The target is a MarR family transcriptional regulator from an Acidobacteriota bacterium; the sequence shown may be a single domain of it. Proteins of this family bind DNA and control transcription in bacteria.

Target sequence: MKRDLESIILTRQELQIMKVVWDRGTATVKEVCEVMSRNKPTAYTTILTLMGILEDKGALTHVRSGRAYVYKPLLSRQQATRNQVRDVVARFFDGRPEKLIENVLDNEVTDPERLLDVKTLLDSRRHQLVVA

The site is mostly helical. One part offers R12, Q13 and E14, with T11 beside them in a loop. Another runs through T45, T46, T49, L50 and I53 to D56 and K57. It is a mixed surface: threonines and a few greasy side chains, bordered by charges of both signs.

The starting binder is a 77-residue minibinder that meets this site with helix 1, the loop after it and helix 2.

Starting binder: SDNMTGEELLERLRLLYEAFVEFAEDFDEDQAKDVFLYGARLYRRAKARGADAAEADRVFSKFKAKYEEMQAWYDSQ

Folding the sequences together gives this model.
Amino acid sequence: MKRDLESIILTRQELQIMKVVWDRGTATVKEVCEVMSRNKPTAYTTILTLMGILEDKGALTHVRSGRAYVYKPLLSRQQATRNQVRDVVARFFDGRPEKLIENVLDNEVTDPERLLDVKTLLDSRRHQLVVA
Amino acid sequence: SDNMTGEELLERLRLLYEAFVEFAEDFDEDQAKDVFLYGARLYRRAKARGADAAEADRVFSKFKAKYEEMQAWYDSQ
């Protein structure tokens, strides 16, 4: 099984599980199942299956504590985000991140205050590059 | 999981099949595909590590058939 953290891509459901583990620091299958079931009843067997896949992908590892496996993340939230964005840029935007940015600005930034926030971010970033 | 015997890998595959049978609605289309691909790898590894080939073939055939049924359902939505 490949364990390169940069290559790990999470499904939507796997990301939901990772968010529980990241927020808690560690989690058992039971604990993840309890949190996930707050929004939508989800079977223990389903969570067990998905956490097994996450471990096989190298996103989680476990230690044994009594009769239970306690899982901890090997993949950070920041790395998972970076992986997903890189994958989208590669697959949909021909490896050109400016095309993703254009798409977001054209289709997802419709609030003038949010557009101003984006402008402020870009101005700050440009300043950092000039000073460096 | 790197130390699992052929029989342990086959048992993991049976678990995936049961999860699809009992809890199909818990898996969206992308997750079902990911589970299926993982199951295909478990199947190949189980046979490579000495699991009974006829039994592994039988379990995987059922698993694949269930996945195809789920795919038809997703396509109908």

Mutations are tried in turn on the reference, meaning the best design so far. Structures and outcomes alike are computed, not measured: a structure prediction model scores each interface, and the effect on binding is read from that score.

### Candidate 1: D26E/D28A/K62E

Binder D26, in helix 1, hydrogen-bonds to target Q13, T46 and the backbone of A43, and packs against T42 and T46. Loop residue D28 forms a salt bridge with target R12 and also contacts Q13. K62, in helix 3, has no steady contact with the target.

In this model, D26E/D28A/K62E appears to leave the binder much worse at binding the target, so the reference stands. The complex is not placed with confidence, and new contacts cannot be read. Losing the acid that faces R12 is a plausible contributor, though three mutations arrive together.

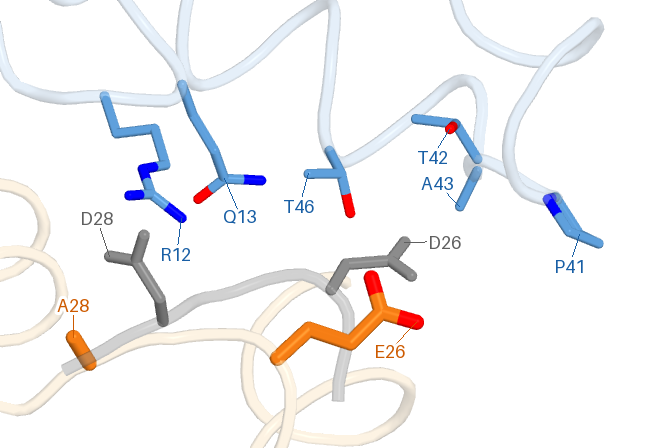
Close-up of D26E and D28A near target R12, Q13, A43 and T46, with old side chains gray, new ones orange and target residues blue. Dashes in these pictures mark polar contacts in a single prediction; the discussion ignores those that don't recur across predictions.

### Candidate 2: F23L/D28T/Q31L

F23, in helix 1, packs against target A43 and T45, and D28 again supplies the salt bridge to R12. Q31, in helix 2, hydrogen-bonds to T11 and E14 and packs against both, as well as Q13 and L50.

The deal with this variant is that it is predicted to bind the target far worse. It is not carried forward. Its pose is too uncertain to show what replaces the old contacts. Leucine at 31 cannot hydrogen-bond through its side chain, which probably suits polar T11 and E14 poorly, but the three effects cannot be separated.

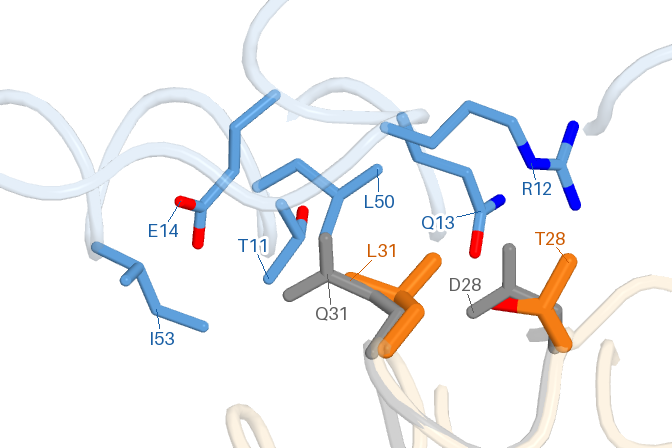
Close-up of Q31L and D28T, laid onto the earlier design's pose, with target T11, R12, Q13, E14 and L50.

### Candidate 3: F23N/D28P

The same two binder positions, 23 and 28, change again. F23 gives up an aromatic ring for a small polar side chain, and D28 gives up its charge for proline.

Evaluated by the model, this binder is expected to bind more weakly than the reference, which is kept. N23 now hydrogen-bonds to target T45, but P28 has no steady contact. D26 also loses its bond to the A43 backbone, and Q31 its packing on Q13 and E14. The missing salt bridge to R12 may matter; the pair does not show how much each mutation costs.

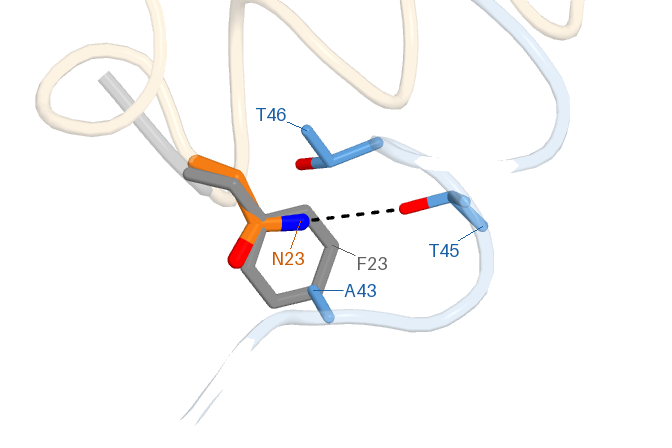
Close-up of F23N with target A43, T45 and T46.

### Candidate 4: F27M/Q31E/Y38E

Binder F27, in the loop, packs against target T46 and L50. Q31 makes its polar contacts with T11 and E14, and Y38, in helix 2, packs against I53 and D56.

With F27M/Q31E/Y38E in place, the binder is predicted to underperform the reference by a wide margin, and the mutations are dropped. No reliable arrangement emerges to compare. One likely problem is E38, which would bring a negative charge towards the target's own acid, D56.

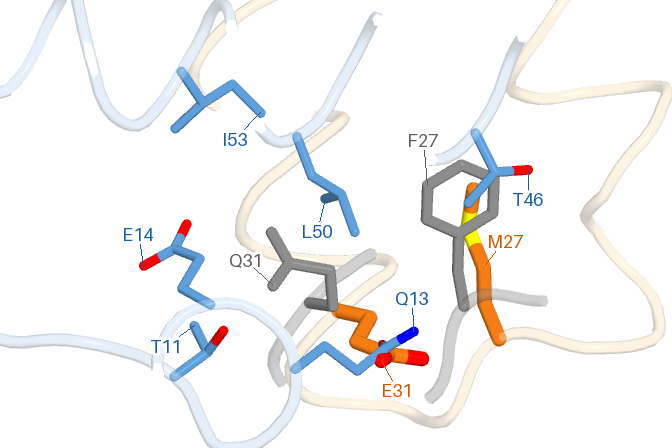
Close-up of Q31E and F27M, laid onto the earlier design's pose, with target T11, Q13, E14, T46 and L50.

### Candidate 5: D26A/Q31A/R45K

D26 and Q31 are both hydrogen-bonding residues, the first reaching target A43, T46 and Q13, the second T11 and E14. R45, in helix 2, only grazes D56.

Placed in the reference, D26A/Q31A/R45K is predicted to shift binding strongly in the unfavorable direction. The reference remains. The model is unsure how this complex sits. Alanine has no polar side-chain group, so the lost hydrogen bonds at 26 and 31 are a reasonable suspect, without proof of which matters more.

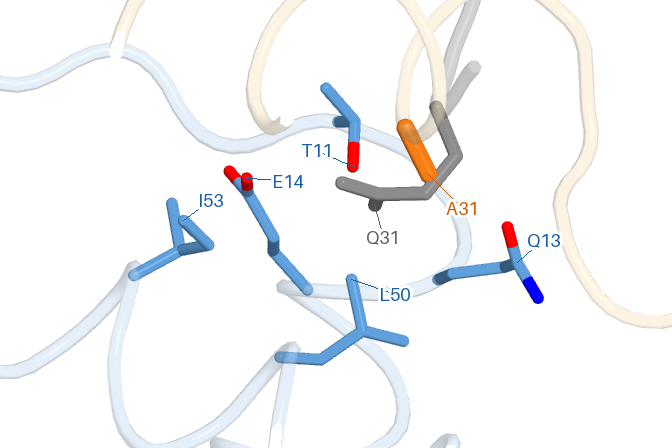
Close-up of Q31A with target T11, Q13, E14, L50 and I53.

### Candidate 6: F23W

This mutation stands alone. F23 packs against target A43 and T45, and tryptophan keeps the aromatic character while adding bulk.

F23W yields a binder that, compared to the reference, is predicted to grip the target far less firmly. It is not adopted. The predicted pose loses its confidence, so the contacts of W23 remain unknown. The larger ring system may simply not fit where phenylalanine does.

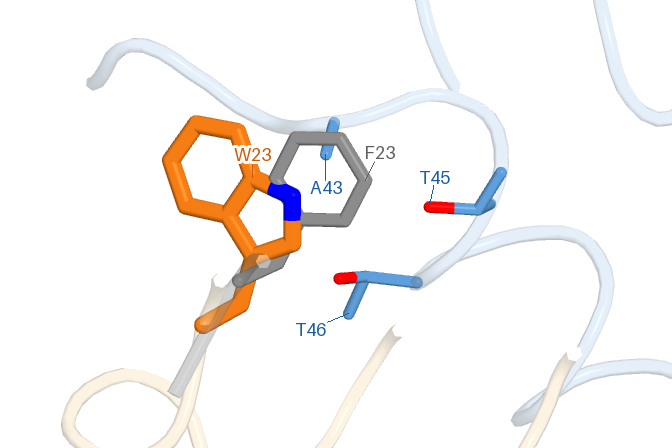
Close-up of F23W with target A43, T45 and T46.

### Candidate 7: A19G/D28P

A19, in helix 1, lightly touches target T45 and T49. D28 holds its salt bridge to R12 and its contacts with Q13.

In this model, A19G/D28P appears to leave the binder much worse at binding the target, and the reference is unchanged. Again the complex cannot be positioned reliably. Glycine makes helices more flexible, which may add to the loss of charge at 28, but the two changes are not tested apart here.

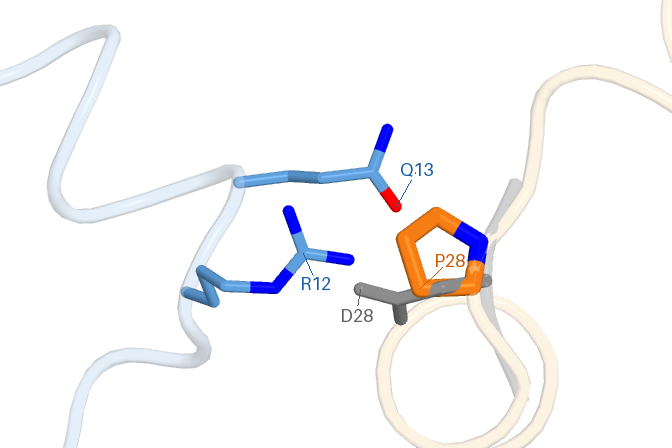
Close-up of D28P, laid onto the earlier design's pose, with target R12 and Q13.

### Candidate 8: Q31D

Q31 hydrogen-bonds to target T11 and E14 and packs against T11, Q13, E14 and L50. This single mutation swaps its amide for a shorter, negatively charged side chain.

As for the Q31D variant, the prediction is that it binds the target better. It becomes the new reference. D31 hydrogen-bonds to T11 and Q13 and packs on Q13 and L50, though it lies near the like charge of E14. F27 gains packing on T49, and D30 on T11, while D28 loses its backbone hydrogen bond to Q13. A compact acid probably suits polar T11 and Q13 well enough to outweigh the repulsion from E14.

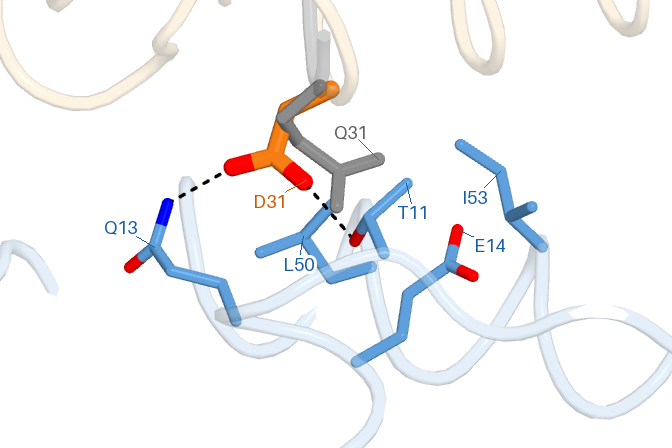
Close-up of Q31D with target T11, Q13, E14, L50 and I53.

### Candidate 9: L16S/D28E/F63T

In the current reference, L16 in helix 1 only grazes target T49. D28 no longer has a steady contact, and F63 in helix 3 has none either.

Evaluated against that reference, this binder is predicted to bind more strongly, and all three mutations are carried forward. E28 forms a salt bridge with target R12, perhaps because its longer side chain reaches further. S16 still only grazes T49, and T63 stays clear of the target. The whole pose shifts: binder R12 packs on L48, L15 packs on T45 and E18 hydrogen-bonds to T45, while F23 leaves A43 and T45. The gain belongs to the set, not to E28 alone.

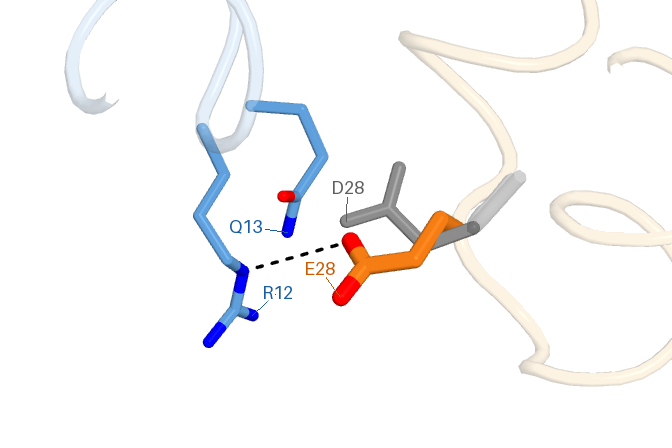
Close-up of D28E with target R12 and Q13.

### Candidate 10: V35G/D31E/R41A

D31 hydrogen-bonds to target T11 and the Q13 backbone. V35 packs on T49 and I53, and R41 forms a salt bridge with D56; all three lie in helix 2.

With D31E/V35G/R41A in place, the binder is predicted to match the reference, so nothing is carried forward. E31 keeps the hydrogen bonds to T11 and Q13, while G35 and A41 barely reach the target. Elsewhere, M4 packs on Y69 and E8 forms a salt bridge with R64. These new contacts may offset the lost ones, leaving the separate effects hidden.

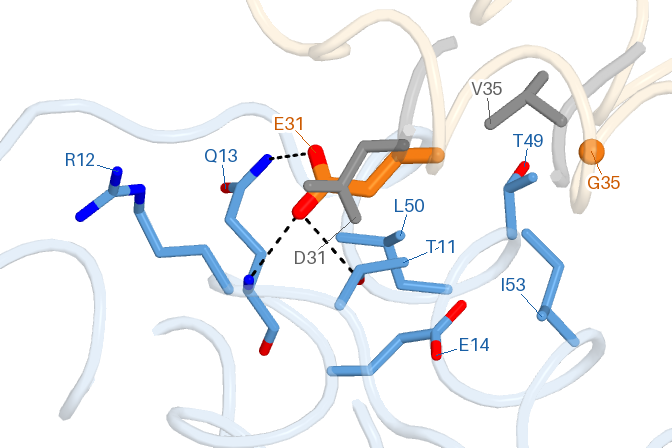
Close-up of D31E and V35G with target T11, Q13, E14, T49 and I53.

### Candidate 11: D34E

D34, in helix 2, forms a salt bridge with target K57 and packs on I53, with the like charge of E14 nearby. The mutation keeps the charge and lengthens the side chain.

Placed in the reference, D34E is predicted to shift binding unfavorably, and D34 is retained. E34 keeps the salt bridge to K57 and the proximity to E14, but trades packing on I53 for packing on T11. R45 even gains a salt bridge with D56. The extra length probably fits less well beside I53.

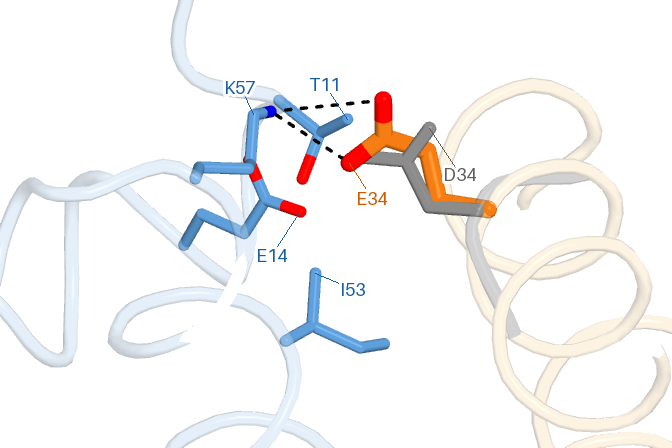
Close-up of D34E with target T11, E14, I53 and K57.

### Candidate 12: R12L/Y38W

Binder R12, in helix 1, packs on target L48. Y38 packs on T49, G52, I53 and D56.

R12L/Y38W yields a binder that is predicted to grip the target far less firmly than the reference does, and it is set aside. W38 keeps all four of the tyrosine's contacts. L12 barely touches L48, and L15 loses its packing on T45. These modest changes do not explain so large a drop.

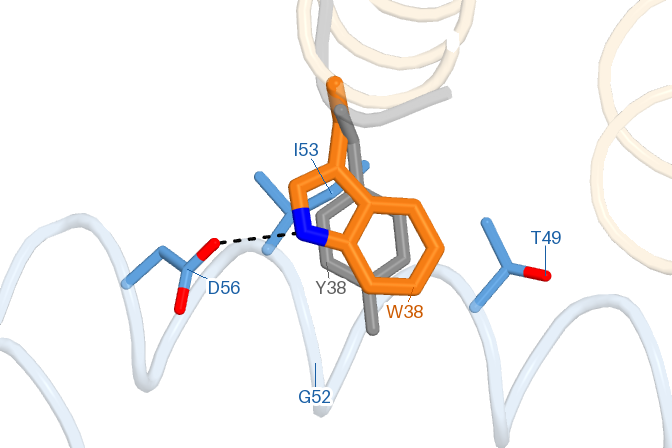
Close-up of Y38W, from the R12L/Y38W candidate, with target T49, G52, I53 and D56.

### Candidate 13: R12P/Y38W

The tryptophan returns at 38, now with proline rather than leucine at binder position 12. The old contacts are the same: R12 on target L48, Y38 along T49 to D56.

In this model, R12P/Y38W appears to leave the binder no better or worse at binding the target, and the reference stays. P12 has no steady contact, and W38 packs only on I53 and D56. E28 gains a hydrogen bond to Q13, and R45 a salt bridge with D56. Since both candidates carry W38, the difference between them traces to position 12, where leucine scores worse than proline; the contacts do not show why.

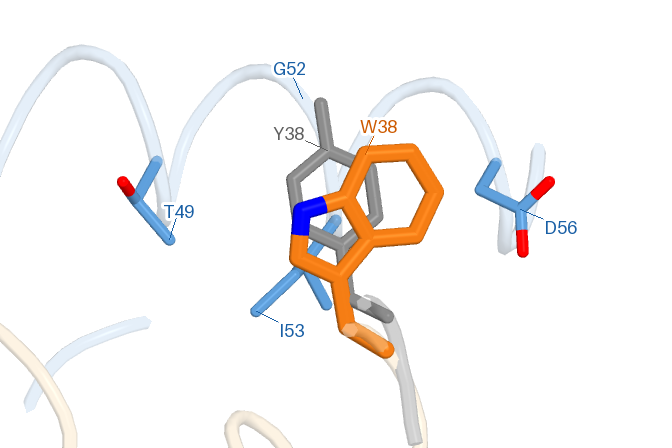
Close-up of Y38W, from the R12P/Y38W candidate, with target T49, G52, I53 and D56.

### Candidate 14: L15P/Y38F

L15, in helix 1, packs on target T45. Y38 spans T49, G52, I53 and D56, and phenylalanine removes only its hydroxyl.

The prediction for the L15P/Y38F variant is that it binds the target far worse, so neither mutation is kept. The pose shifts. P15 barely touches T49, F38 keeps I53 and D56, binder R12 leaves L48, and E18 loses its hydrogen bond to T45. Proline tends to disrupt helices, a likely source of trouble at 15, though the share due to Y38F is unknown.

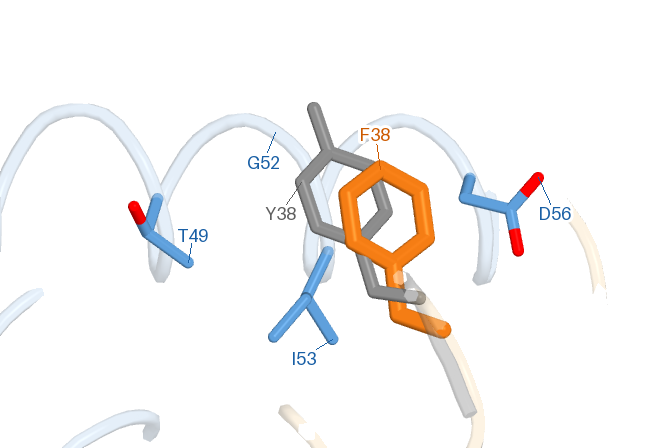
Close-up of Y38F, from the L15P/Y38F candidate, with target T49, G52, I53 and D56.

### Candidate 15: S1N/V35I

S1, at the start of the binder, grazes target E55 and H62. V35 packs on T49 and I53, and isoleucine is slightly larger.

Evaluated in turn, this binder is predicted to bind more weakly than the reference, which is retained. N1 has no steady contact. I35 packs on L50 and I53, but helix 1 pays: L15 loses T45, and E18 and E22 lose hydrogen bonds to T45 and T46. Added bulk at 35 may disturb the fit between the helices and the target, although S1N is not ruled out.

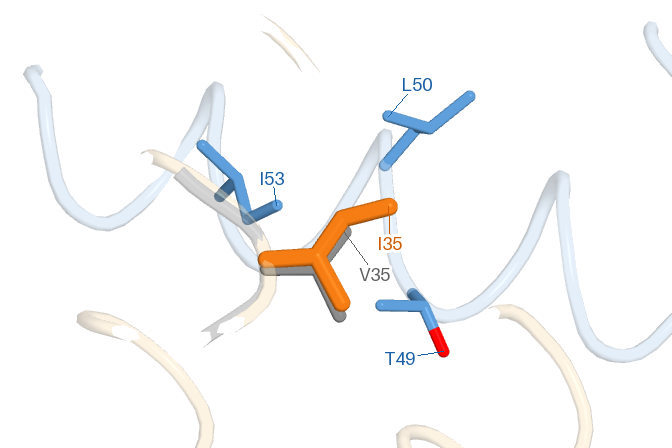
Close-up of V35I with target T49, L50 and I53.

### Candidate 16: D34N/Y38H

D34 holds the salt bridge to target K57 and packs on I53, close to E14. Y38 packs on T49, G52, I53 and D56.

With D34N/Y38H in place, the binder is predicted to underperform the reference badly, and both mutations are discarded. N34 hydrogen-bonds to E14 and still packs on I53, but has no charge to pair with K57. H38 hydrogen-bonds to D56 and loses T49. The missing salt bridge is a likely cost, while the effect of histidine stays unresolved.

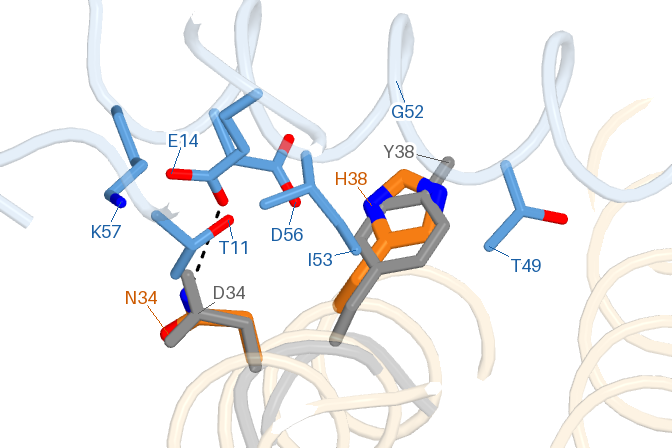
Close-up of Y38H and D34N with target E14, T49, I53, D56 and K57.

### Candidate 17: L15A/V35A

L15 packs on target T45 from helix 1, and V35 packs on T49 and I53 from helix 2. Both side chains are cut back to alanine.

Placed in the reference, L15A/V35A is predicted to shift binding favorably, and the pair is carried forward. A15 still packs on T45, and the backbones of A15 and S16 now hydrogen-bond to T49. E18 adds packing on T45. A35 barely touches T49 and I53, and D26 loses a salt bridge with K40. Smaller side chains may let helix 1 sit closer to the threonines, but the two mutations are not separated.

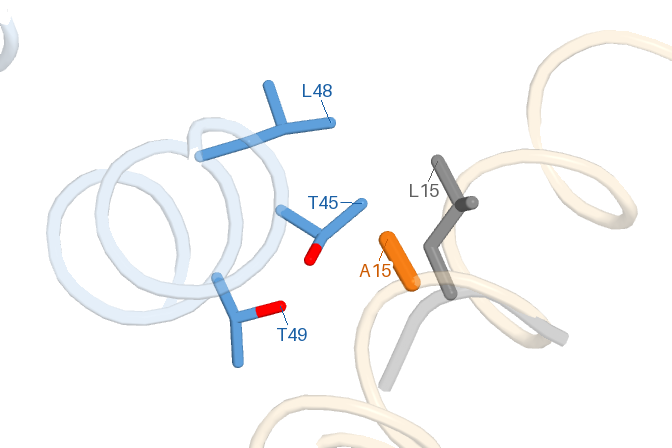
Close-up of L15A with target T45, L48 and T49.

### Candidate 18: E22P/F23L/Y38F

E22, in helix 1, hydrogen-bonds to target T46 and packs on it. F23 now packs on Q13, T46 and L50, and Y38 keeps its run from T49 to D56.

E22P/F23L/Y38F yields a binder that is predicted to grip the target less firmly than the reference, which is unchanged. P22 barely touches T46, L23 keeps only T46, and F38 retains every contact of the tyrosine. S16 and E18 lose hydrogen bonds to T49 and T45. Leucine's smaller, non-aromatic side chain probably covers less of the site, but E22P may contribute as much.

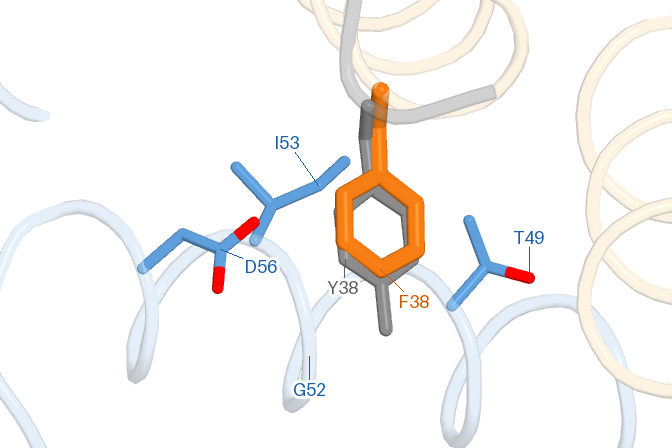
Close-up of Y38F, from the E22P/F23L/Y38F candidate, with target T49, G52, I53 and D56.

### Candidate 19: F23Y/A35V

F23 packs on target Q13, T46 and L50. A35 only brushes T49 and I53, and the mutation restores the earlier valine.

In this model, F23Y/A35V appears to leave the binder much worse at binding the target, and the reference stands. Y23 hydrogen-bonds to Q13 and packs on Q13, T42 and T46, but leaves L50. V35 packs on I53. The backbone hydrogen bonds from A15 and S16 to T49 disappear, as does the one from E18 to T45. The added hydroxyl may sit poorly near greasy L50, though V35 could also be at fault.

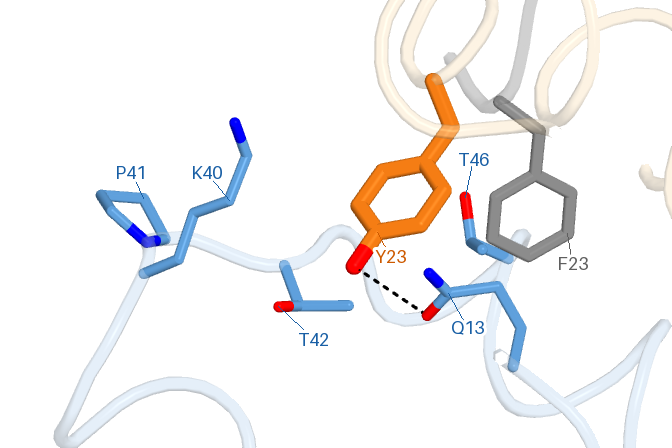
Close-up of F23Y, with the old binder laid onto the new pose, and target Q13, K40, T42 and T46.

### The best design

The best design is the reference left by L15A/V35A. It differs from the starting binder by L15A, L16S, D28E, Q31D, V35A and F63T, and is predicted to bind far better.

Best design: SDNMTGEELLERLRASYEAFVEFAEDFEEDDAKDAFLYGARLYRRAKARGADAAEADRVFSKTKAKYEEMQAWYDSQ

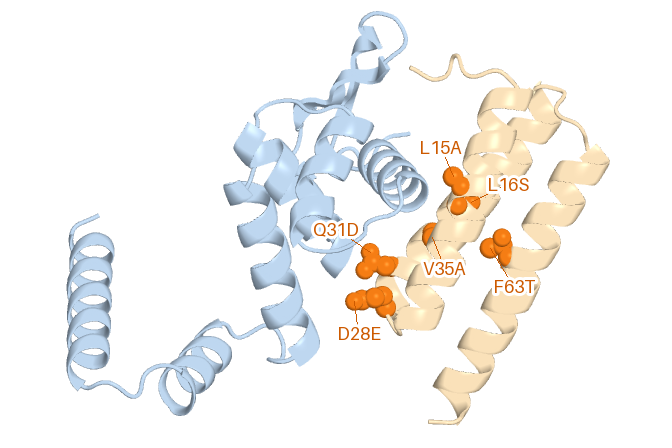
The whole final complex, with the target pale blue, the binder pale orange and the side chains that differ from the start shown as orange spheres.

### What this target wants from a binder

The predictions favor acids at the charged edge of the site. At binder position 31, a short acid that hydrogen-bonds to target T11 and Q13 has the clearest support, since Q31D improves the prediction by itself. Glutamate there appears in one neutral set and one losing set, while leucine and alanine appear only in losing ones. At 28, glutamate pairs with target R12 in a winning set, whereas alanine, threonine and proline all come in losing sets. At 34, aspartate is preferred: it pairs with K57, and even the step to glutamate costs binding by itself.

Position 23 favors phenylalanine. Tryptophan fails alone, and leucine, asparagine and tyrosine fail in company. At 38, tyrosine is the safe choice beside I53 and D56; tryptophan is tolerated in one pairing, while glutamate, histidine and phenylalanine appear only in losing sets.

Where helix 1 meets T45 and T49, and at position 35, small side chains are favored. Alanine at 15 and 35 wins as a pair, and larger residues at 35 appear in losing candidates. E18 and E22 add hydrogen bonds to T45 and T46 in the best design.

What to avoid, on these predictions, is extra bulk at 23 or 35, loss of charge at 28 or 34, and proline at 15 or 22, with the caution that only Q31D, D34E and F23W are tested alone.